This site, on an L,D-TPase catalytic domain-containing protein from Gemmatimonadota, posed a mixed chemical problem. Its strands present aromatic and aliphatic side chains right beside acidic residues and arginines, so a binder has to cover greasy surface without stranding charges away from water. The binder here was a nanobody, numbered sequentially along its chain. All structures and outcomes were computed predictions, judged at the interface rather than measured.

Target sequence: MALAIAGTMVGGGMDVAQGSTSVRSEAAAERRASSGPFSLVVDLSDRELYVMRGDEVERTYPVAVGKAEHPTPRGAFNVRRLIWNPRWVPPDAEWARNRRARAPGDPRNPMGRVKIFFREPDYYIHGTHQEDTLGQAESHGCIRMRNADVIELARMVMENGGARRSPTWFRQVINRVRSTAEVGLSSPVTLRIRE

Starting nanobody: QVQLVESGGGLVQAGGSLRLSCAASGSTAGFSSMGWYRQAPGKQRELVAAIHKAGFTSYADSVKGRFTISRDNAKNTVYLQMNSLKPGDTAVYYCNLELRIGFNTYDYWGQGTQVTVSS

In silico complex, binder last:
């Protein structure tokens, strides 16, 4: 039973320690696969937002989605900006007709703590305090998330969208609820909305 | 109201394979994921693999490429195929079902099944 591997390859050509070899290549491939591209998927029927790294889920969030009369758009979108602590101006729509504008940080502001635009100007993922309807098809075309969840998502979107900030910057926007901050992404984040 | 029954654990030599099954019964409407966690003595329970309602999967780094999770919708059963088992995979394996109702998350757990990998 000859071990052709040990006698010939090691003795003949192994002057170079740097040129090793398939083991390091396989480890590098595994790291690239596990760190795959950052993207978002919203599944409307499941009412879930998936934070993806390549083909794998990194994190999930429950969402509220558009109802049949005002459906959430399907397709592929690019997230290019977001607003921390947004003000709210009621849209020109029947359901919002007797609503008042709300300042940033107002407990009655329906946008909550973050607005993440996926189709300009009127479609975004945003926070909310009205958790009783989340996970059901009860929104007017936008995607709603718990405030704690959209804050986490916004940090990931900024970090992966070319808008990295210091931990101090994030503490300030999180703590100063009346202070609006708009952020543009130099590397748009892909959002796919399906089903 | 939800019950989970695991099967398929046991003793296996290193390099061997096992297939775990978890059958769910009761009200599973609103499930967001099913999967497997494991707990070795003196350690915290850790995720092994999950399959989400939309069909996406999650794996612990330590099991990627060796373990495969799958779901049979008709039988309401999730499977964990465990290949190339190592002594470090020795643990009690728990089936988990995660329900989401609104923003509330409810976890249901099976009784656990022992997996022992001998060197």
């Amino acid at each position: 039973m000859a071990l052709a591997i040990a006698g010939t390859m090691v003795g003949g050509g192994m002057d170079v320690a740097q040129g090793s070899t398939s083991v390091r290549s396989e480890a590098a491939a595994e790291r690239r696969a596990s760190s795959g591209p950052f993207s978002l998927v919203v599944d409307l029927s499941d009412r879930e937002l998936y934070v993806m790294r390549g083909d794998e889920v990194e994190r999930t969030y429950p969402v509220a989605v558009g109802k049949a009369e005002h459906p959430t758009p399907r397709g592929a979108f690019n997230v290019r900006r977001l607003i921390w602590n947004p003000r709210w101006v009621p849209p020109d729509a029947e359901w919002a007709r007797n609503r008042r504008a709300r300042a940033p940080g107002d407990p009655r502001n329906p946008m909550g703590r973050v607005k993440i635009f996926f189709r300009e100007p009127d479609y975004y993922i945003h926070g909310t305090h009205q958790e009783d309807t989340l996970g059901q098809a009860e929104s007017h075309g936008c995607i709603r998330m718990r405030n704690a969840d959209v804050i986490e998502l916004a940090r990931m979107v900024m970090e992966n969208g070319g808008a990295r900030r210091s931990p101090t910057w994030f503490r300030q926007v999180i703590n100063r609820v009346r202070s609006t901050a708009e952020v543009g992404l130099s590397s748009p984040v892909t959002l796919r909305i399906r089903e | 109201q939800v019950q989970l029954v695991e099967s398929g654990g046991g003793l296996v030599q290193a390099g061997g394979s096992l297939r775990l099954s978890c059958a769910a019964s009761g009200s599973t409407a609103g499930f967001s994921s099913m999967g497997w966690y494991r707990q070795a003595p003196g350690k915290q329970r850790e995720l092994v693999a999950a399959i989400h309602k939309a069909g996406f999967t999650s794996y612990a780094d330590s099991v990627k490429g060796r373990f495969t999770i799958s779901r049979d919708n008709a039988k309401n059963t999730v499977y964990l195929q465990m290949n190339s088992l190592k002594p470090g995979d020795t643990a009690v394996y728990y089936c988990n079902l995660e329900l989401r109702i609104g923003f509330n998350t409810y976890d249901y757990w099976g009784q656990g099944t022992q997996v022992t990998v001998s060197s």

In the starting model, CDR2 lay over target Tyr50 and Val57, while CDR3 reached across Glu48 and Pro62 to Leu134 and Arg146.

## Trial 1: His52Gly, Lys53Arg, Ala54Gly

In CDR2, His52 rested on target Tyr50 and Val57, and Lys53 on Asp46. Ala54 touched target Tyr50 and hydrogen-bonded through its backbone to Asp46 and Arg194. What His52Gly, Lys53Arg and Ala54Gly did to predicted binding was reduce it, so the starting design remained the current lead. No reliable pose emerged; the glycines may have removed packing and loosened the loop.

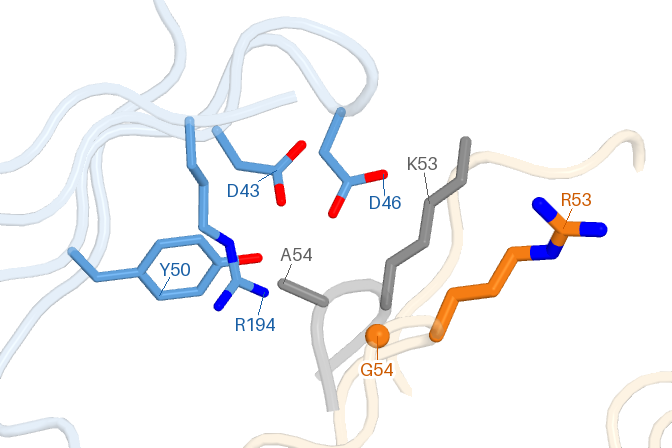
Ala54Gly and Lys53Arg laid onto the earlier pose, with old side chains gray, new ones orange, and target Asp43, Asp46, Tyr50 and Arg194 blue. Only one of the repeated predictions is pictured each time, with dashes for its possible hydrogen bonds; the text follows the consensus of the predictions, so the two can differ.

## Trial 2: Ala54Ile, Arg100Ser, Phe103Tyr

Ala54Ile came with Arg100Ser and Phe103Tyr in CDR3. Arg100 had salt-bridged to target Glu48, hydrogen-bonded to Thr60 and touched Pro62, while Phe103 lay against target Pro62, Leu134 and Arg146. The variant was predicted to be looser than the current lead. Its placement was uncertain, leaving the loss of arginine's charge as just one possible cause.

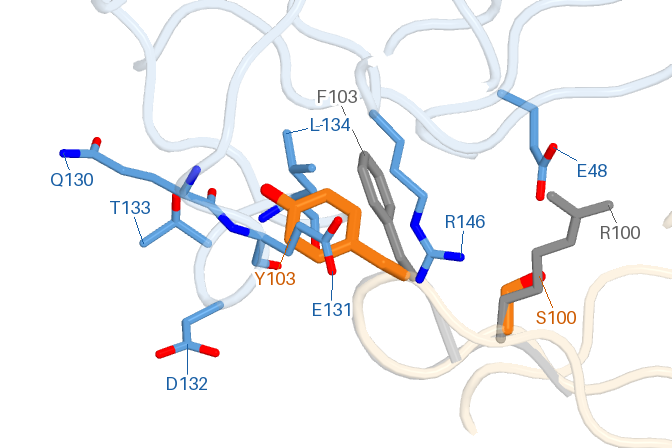
Phe103Tyr and Arg100Ser on the earlier pose, with target Glu48, Glu131, Leu134 and Arg146.

## Trial 3: Ala54Pro

Consider Ala54Pro, which replaced the CDR2 alanine contacting target Asp46, Tyr50 and Arg194. It improved modelled binding and became the current lead. Proline made no steady contact, and as the pose shifted, binder Lys53 left target Asp46 and binder Ser58 lost its hydrogen bond to target Val57. In exchange, Phe31 of CDR1 settled onto target Asp46, Glu48 and Tyr50. Proline restricts the backbone, so it probably helped indirectly, through loop shape.

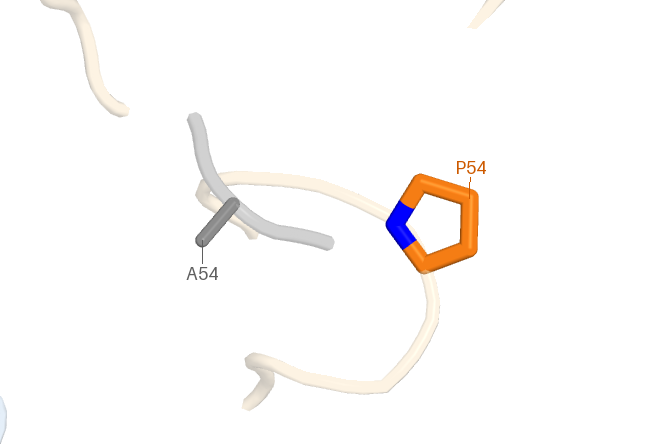
Ala54Pro, with the old binder laid onto the new pose and no target residue close enough to draw.

## Trial 4: Phe56Leu, Arg100Asn, Thr105Ser

Phe56Leu replaced a CDR2 ring covering target Val41, Tyr50, Met52, Val57 and Arg194. Arg100Asn replaced the partner of target Glu48, and Thr105Ser a CDR3 residue without steady contacts. Put simply, the binder was predicted to stick far less tightly. No dependable pose was found, but losing both an aromatic surface and a salt bridge could explain the drop.

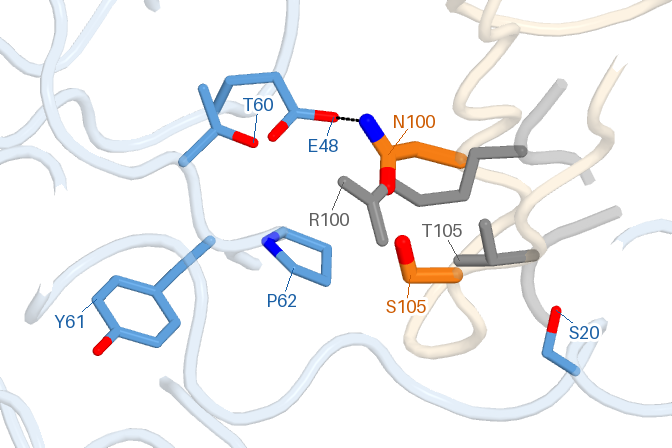
Arg100Asn and Thr105Ser, with target Ser20, Glu48, Thr60, Tyr61 and Pro62.

## Trial 5: His52Tyr, Asp107Glu

Binder His52 now touched target Tyr50, Val57 and Thr60, whereas Asp107 in CDR3 had no regular partner. What His52Tyr and Asp107Glu did to computed binding was improve it, and both were kept. Tyr52 met the same residues, Glu107 stayed free, and a shift restored the hydrogen bond from binder Ser58 to the target Val57 backbone. The larger ring may have filled the patch better, though neither mutation was tested alone.

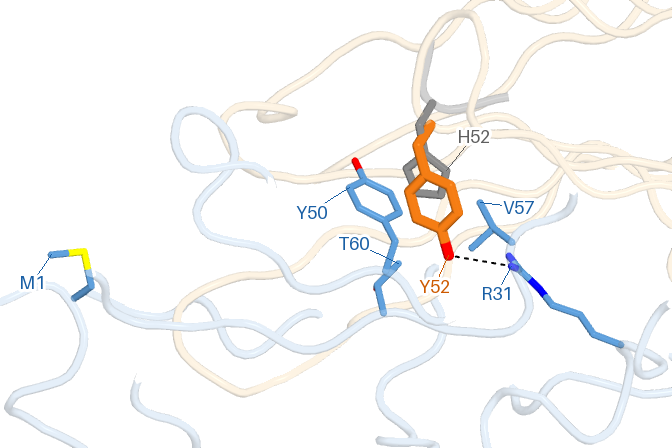
His52Tyr, with target Met1, Arg31, Tyr50, Val57 and Thr60.

## Trial 6: Thr28Ile

Thr28Ile changed a CDR1 residue that made no lasting contact with the target. Predicted binding was about on par with the current lead, which stayed. The pose moved, but isoleucine found no partner either, so its extra hydrophobic surface presumably went unused.

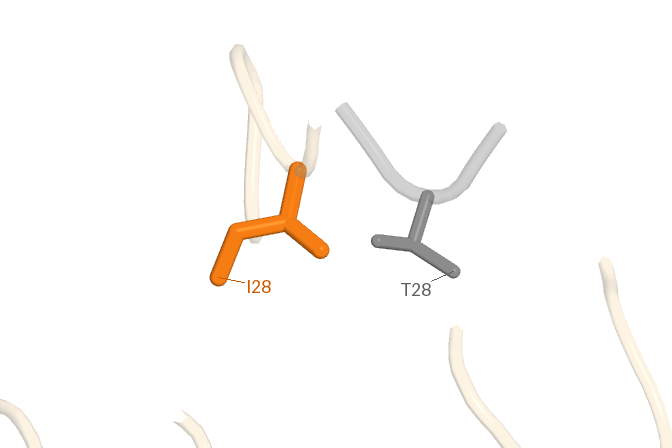
Thr28Ile, with no target residue near enough to draw.

## Trial 7: Phe56Gln, Tyr106Phe

Take Phe56Gln, at the ring over target Val41, Tyr50, Met52 and Val57, together with Tyr106Phe, at a CDR3 position without steady contacts. The pair greatly worsened predicted binding and could not be placed with confidence. A polar amide would suit that greasy patch poorly, making Phe56Gln the likelier cause.

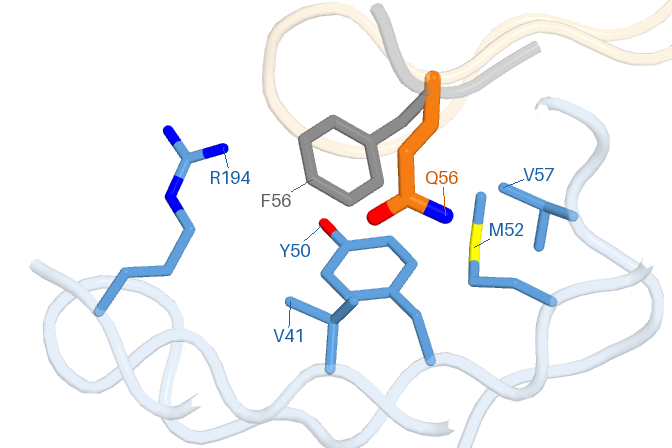
Phe56Gln on the earlier pose, with target Val41, Tyr50, Met52, Val57 and Arg194.

## Trial 8: Phe31Met

Phe31Met replaced the CDR1 ring lying on target Asp46, Glu48 and Tyr50. In short, the binder was expected to hold far less tightly. Methionine kept none of those contacts, and in the shifted pose binder Phe56 lost target Arg194. A flexible chain apparently could not stand in for a flat, rigid ring.

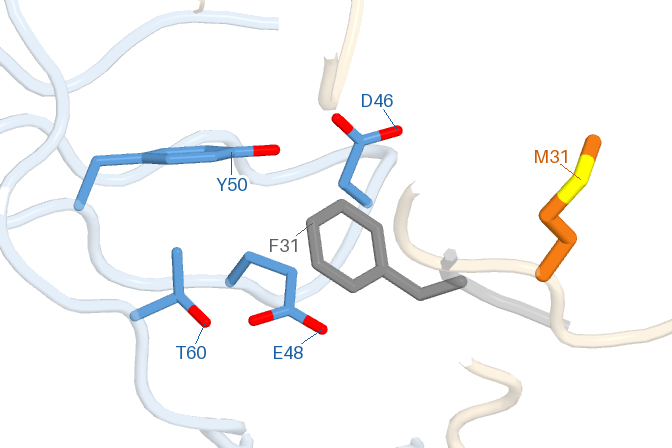
Phe31Met, with target Asp46, Glu48, Tyr50 and Thr60.

## Trial 9: Glu107Tyr

Binder Glu107 had no consistent partner on the target. What Glu107Tyr did to predicted binding was essentially nothing, and it was not kept. The pose shifted and tyrosine reached target Thr21, a contact that was perhaps too peripheral to matter.

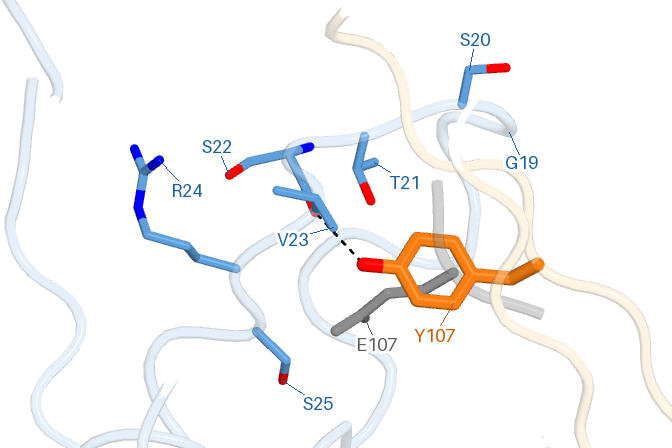
Glu107Tyr, with the target stretch from Gly19 to Ser25.

## Trial 10: Ser58Pro, Tyr59Trp, Tyr106Leu

In CDR2, Ser58 hydrogen-bonded to the target Val57 backbone, and the backbone of Tyr59 to target Glu56; binder Tyr106 had no steady contact. With Ser58Pro, Tyr59Trp and Tyr106Leu, the binder was modelled as far looser than the current lead. The pose was unresolved. Proline lacks serine's hydroxyl and may also have distorted the segment that pairs with the target strand.

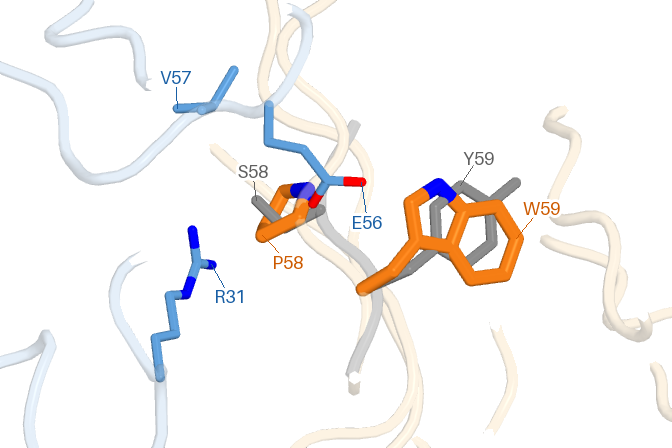
Ser58Pro and Tyr59Trp on the earlier pose, with target Arg31, Glu56 and Val57.

## Trial 11: Tyr52Met, Ser58Gly, Phe103Met

Consider Tyr52Met, Ser58Gly and Phe103Met, which respectively changed the ring on target Tyr50, Val57 and Thr60, the serine bonded to Val57, and the ring on Pro62, Leu134 and Arg146. Predicted binding fell sharply, and no trustworthy pose remained. Several supports probably weakened at once, and their shares could not be separated.

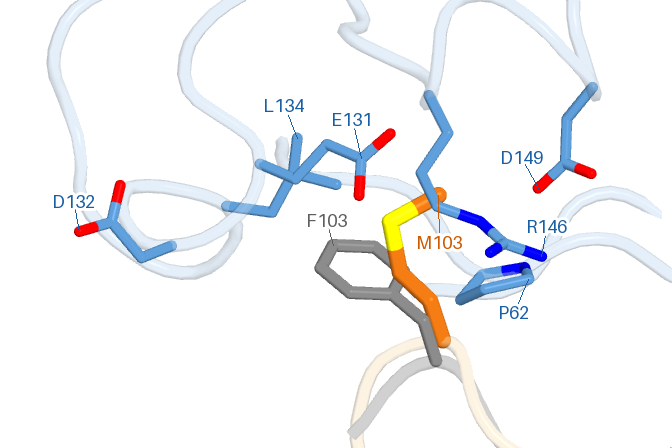
Phe103Met on the earlier pose, with target residues including Pro62, Leu134 and Arg146.

## Trial 12: Phe31Lys, Lys53Tyr, Thr57Val

Phe31Lys replaced the ring on target Asp46, Glu48 and Tyr50. Lys53Tyr replaced a lysine that by now salt-bridged to target Asp43 and Asp46, and Thr57Val a CDR2 residue paired backbone to backbone with target Val57. Put simply, the binder was predicted to stick much less tightly. Without a credible pose, the lost ring and salt bridges were only plausible explanations.

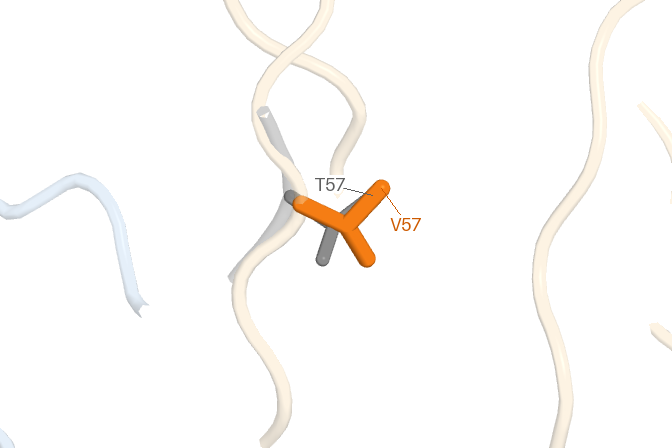
Thr57Val on the earlier pose, with no target residue close enough to show.

## Trial 13: Lys53Leu

Binder Lys53 bridged target Asp43 and Asp46 but also sat near the like charge of Arg194. The effect of Lys53Leu on computed binding was to reduce it. Leucine merely leaned on target Asp46, and as the pose shifted, binder Phe31 lost target Asp46 and Glu48, and binder Phe56 lost target Arg194. New contacts from binder Pro54 to target Tyr50 and binder Asn104 to target Arg146 did not compensate. The salt bridges seemed to outweigh the nearby repulsion.

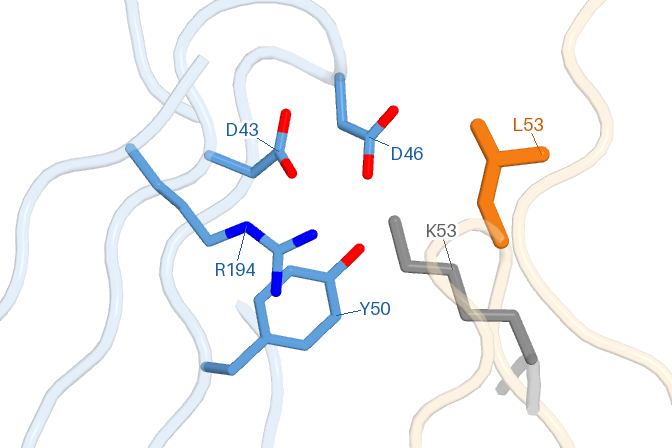
Lys53Leu, with target Asp43, Asp46, Tyr50 and Arg194.

## Trial 14: Thr28Ile, Ala29Ser, Glu98Gln

Thr28Ile and Ala29Ser in CDR1 and Glu98Gln in CDR3 all changed residues lacking steady target contacts. The variant was predicted to be tighter than the current lead and replaced it. In the shifted pose, Gln98 lay against target Met9, while Ile28 and Ser29 stayed free. A neutral amide may sit more easily than a carboxylate beside methionine. Thr28Ile alone had made little difference, but neither of the others was isolated.

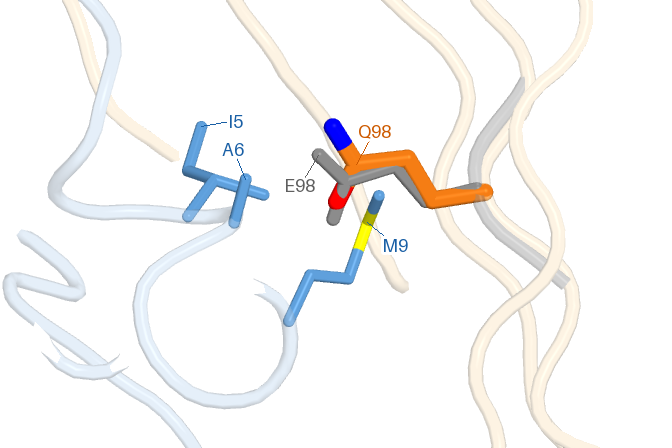
Glu98Gln, with the old binder laid onto the new pose, beside target Ile5, Ala6 and Met9.

## Trial 15: Phe31Met, Phe56Met, Asn104Asp

Take Phe31Met and Phe56Met, at two rings touching target Tyr50, along with Asn104Asp, at a CDR3 residue that grazed target Arg146. Together they made modelled binding far worse. Asp104 gained a salt bridge to that arginine, but the pose moved, Met31 held no steady contact, Met56 missed target Val41, and binder Arg100 lost its hydrogen bond to target Thr60. The new charge pair apparently could not repay the lost packing.

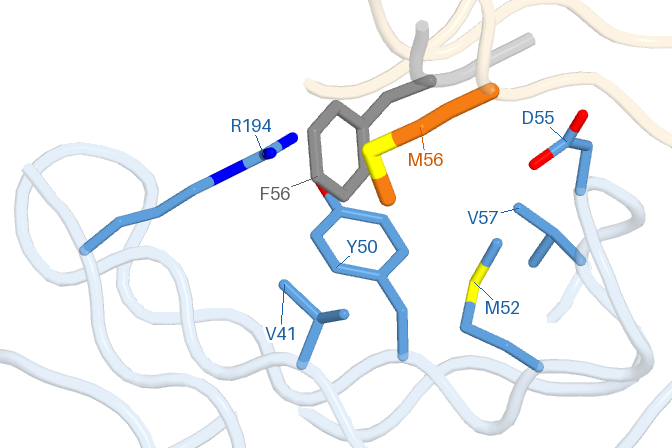
Phe56Met, with target Val41, Tyr50, Met52, Asp55, Val57 and Arg194.

## Trial 16: Tyr52Glu, Ser58Lys

Binder Tyr52 covered target Tyr50, Val57 and Thr60, and binder Ser58 bonded to the target Val57 backbone. What Tyr52Glu and Ser58Lys did to predicted binding was reduce it severely. No convincing pose formed, perhaps because charged side chains are costly to bury against these uncharged residues.

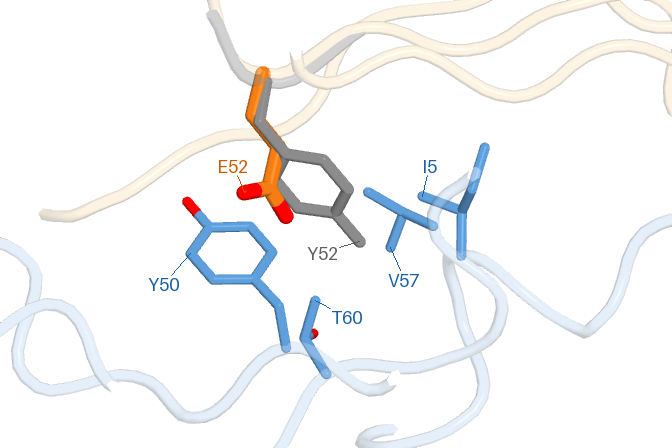
Tyr52Glu on the earlier pose, with target Ile5, Tyr50, Val57 and Thr60.

## Trial 17: Phe31Leu

Phe31Leu put a branched aliphatic chain in place of the ring on target Asp46, Glu48 and Tyr50. The binder was computed to be far looser than the current lead. Leucine still reached the acidic residues but missed Tyr50, while a shift brought binder Phe103 against target Glu131. As with methionine, hydrophobicity without a ring seemed insufficient.

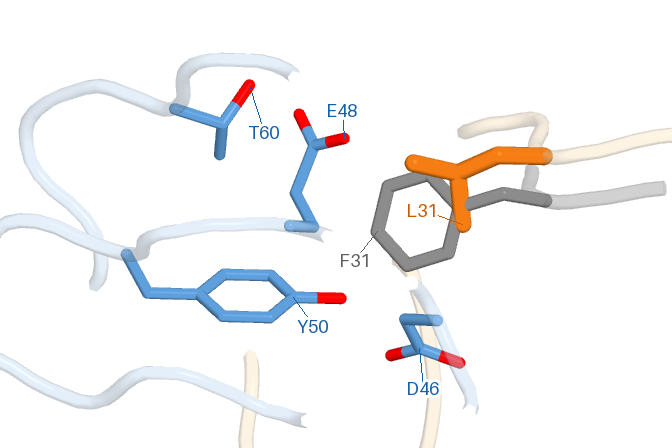
Phe31Leu, with target Asp46, Glu48, Tyr50 and Thr60.

## Trial 18: Phe103Gly

Consider Phe103Gly, which removed the CDR3 side chain resting on target Pro62, Leu134 and Arg146. It greatly weakened predicted binding. The nanobody took a different pose, with the glycine backbone hydrogen-bonded to target Leu134 and Arg146. Those bonds probably could not replace the surface the ring had buried.

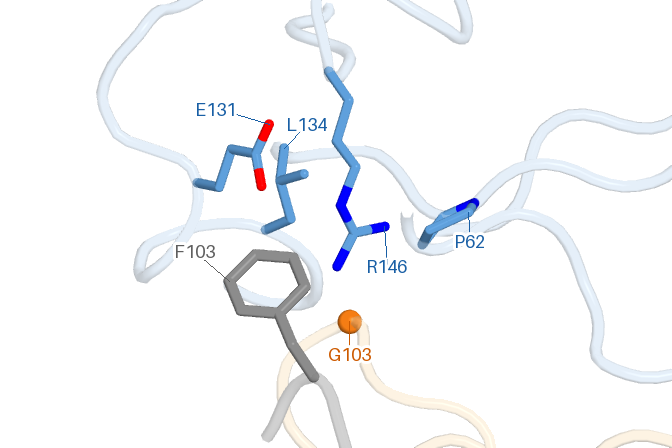
Phe103Gly, with target Pro62, Glu131, Leu134 and Arg146.

## What the predictions favored

The best design came from trial 14 and carried Thr28Ile, Ala29Ser, His52Tyr, Ala54Pro, Glu98Gln and Asp107Glu. Its predicted binding was far better than the starting design's, with moderate confidence in the modelled interface.

Final nanobody: QVQLVESGGGLVQAGGSLRLSCAASGSISGFSSMGWYRQAPGKQRELVAAIYKPGFTSYADSVKGRFTISRDNAKNTVYLQMNSLKPGDTAVYYCNLQLRIGFNTYEYWGQGTQVTVSS

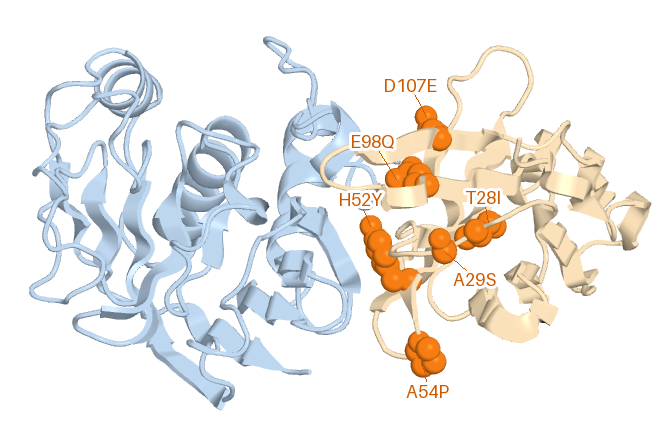
The whole final complex, with the target pale blue, the binder pale orange and side chains that differ from the start as orange spheres.

The predictions favored aromatic rings at binder positions 31, 52 and 56 around target Tyr50, and another at 103 against target Pro62, Leu134 and Arg146. Single mutations supported this for Phe31 and Phe103, whereas Tyr52 and Phe56 were only tested in combinations. Positive side chains met the acidic residues: binder Lys53 at target Asp43 and Asp46 and, on less direct evidence, binder Arg100 at target Glu48.

Binder residues 57 to 59 hydrogen-bonded along the target strand at Glu56 and Val57. Proline was favored at binder position 54, probably for loop shape, and neutral Gln98 beside target Met9 may have helped. Positions 28 and 107 tolerated the changes tried. The predictions argued against trading the interface rings for aliphatic, polar or absent side chains, removing the positive charges, or disturbing the strand pairing.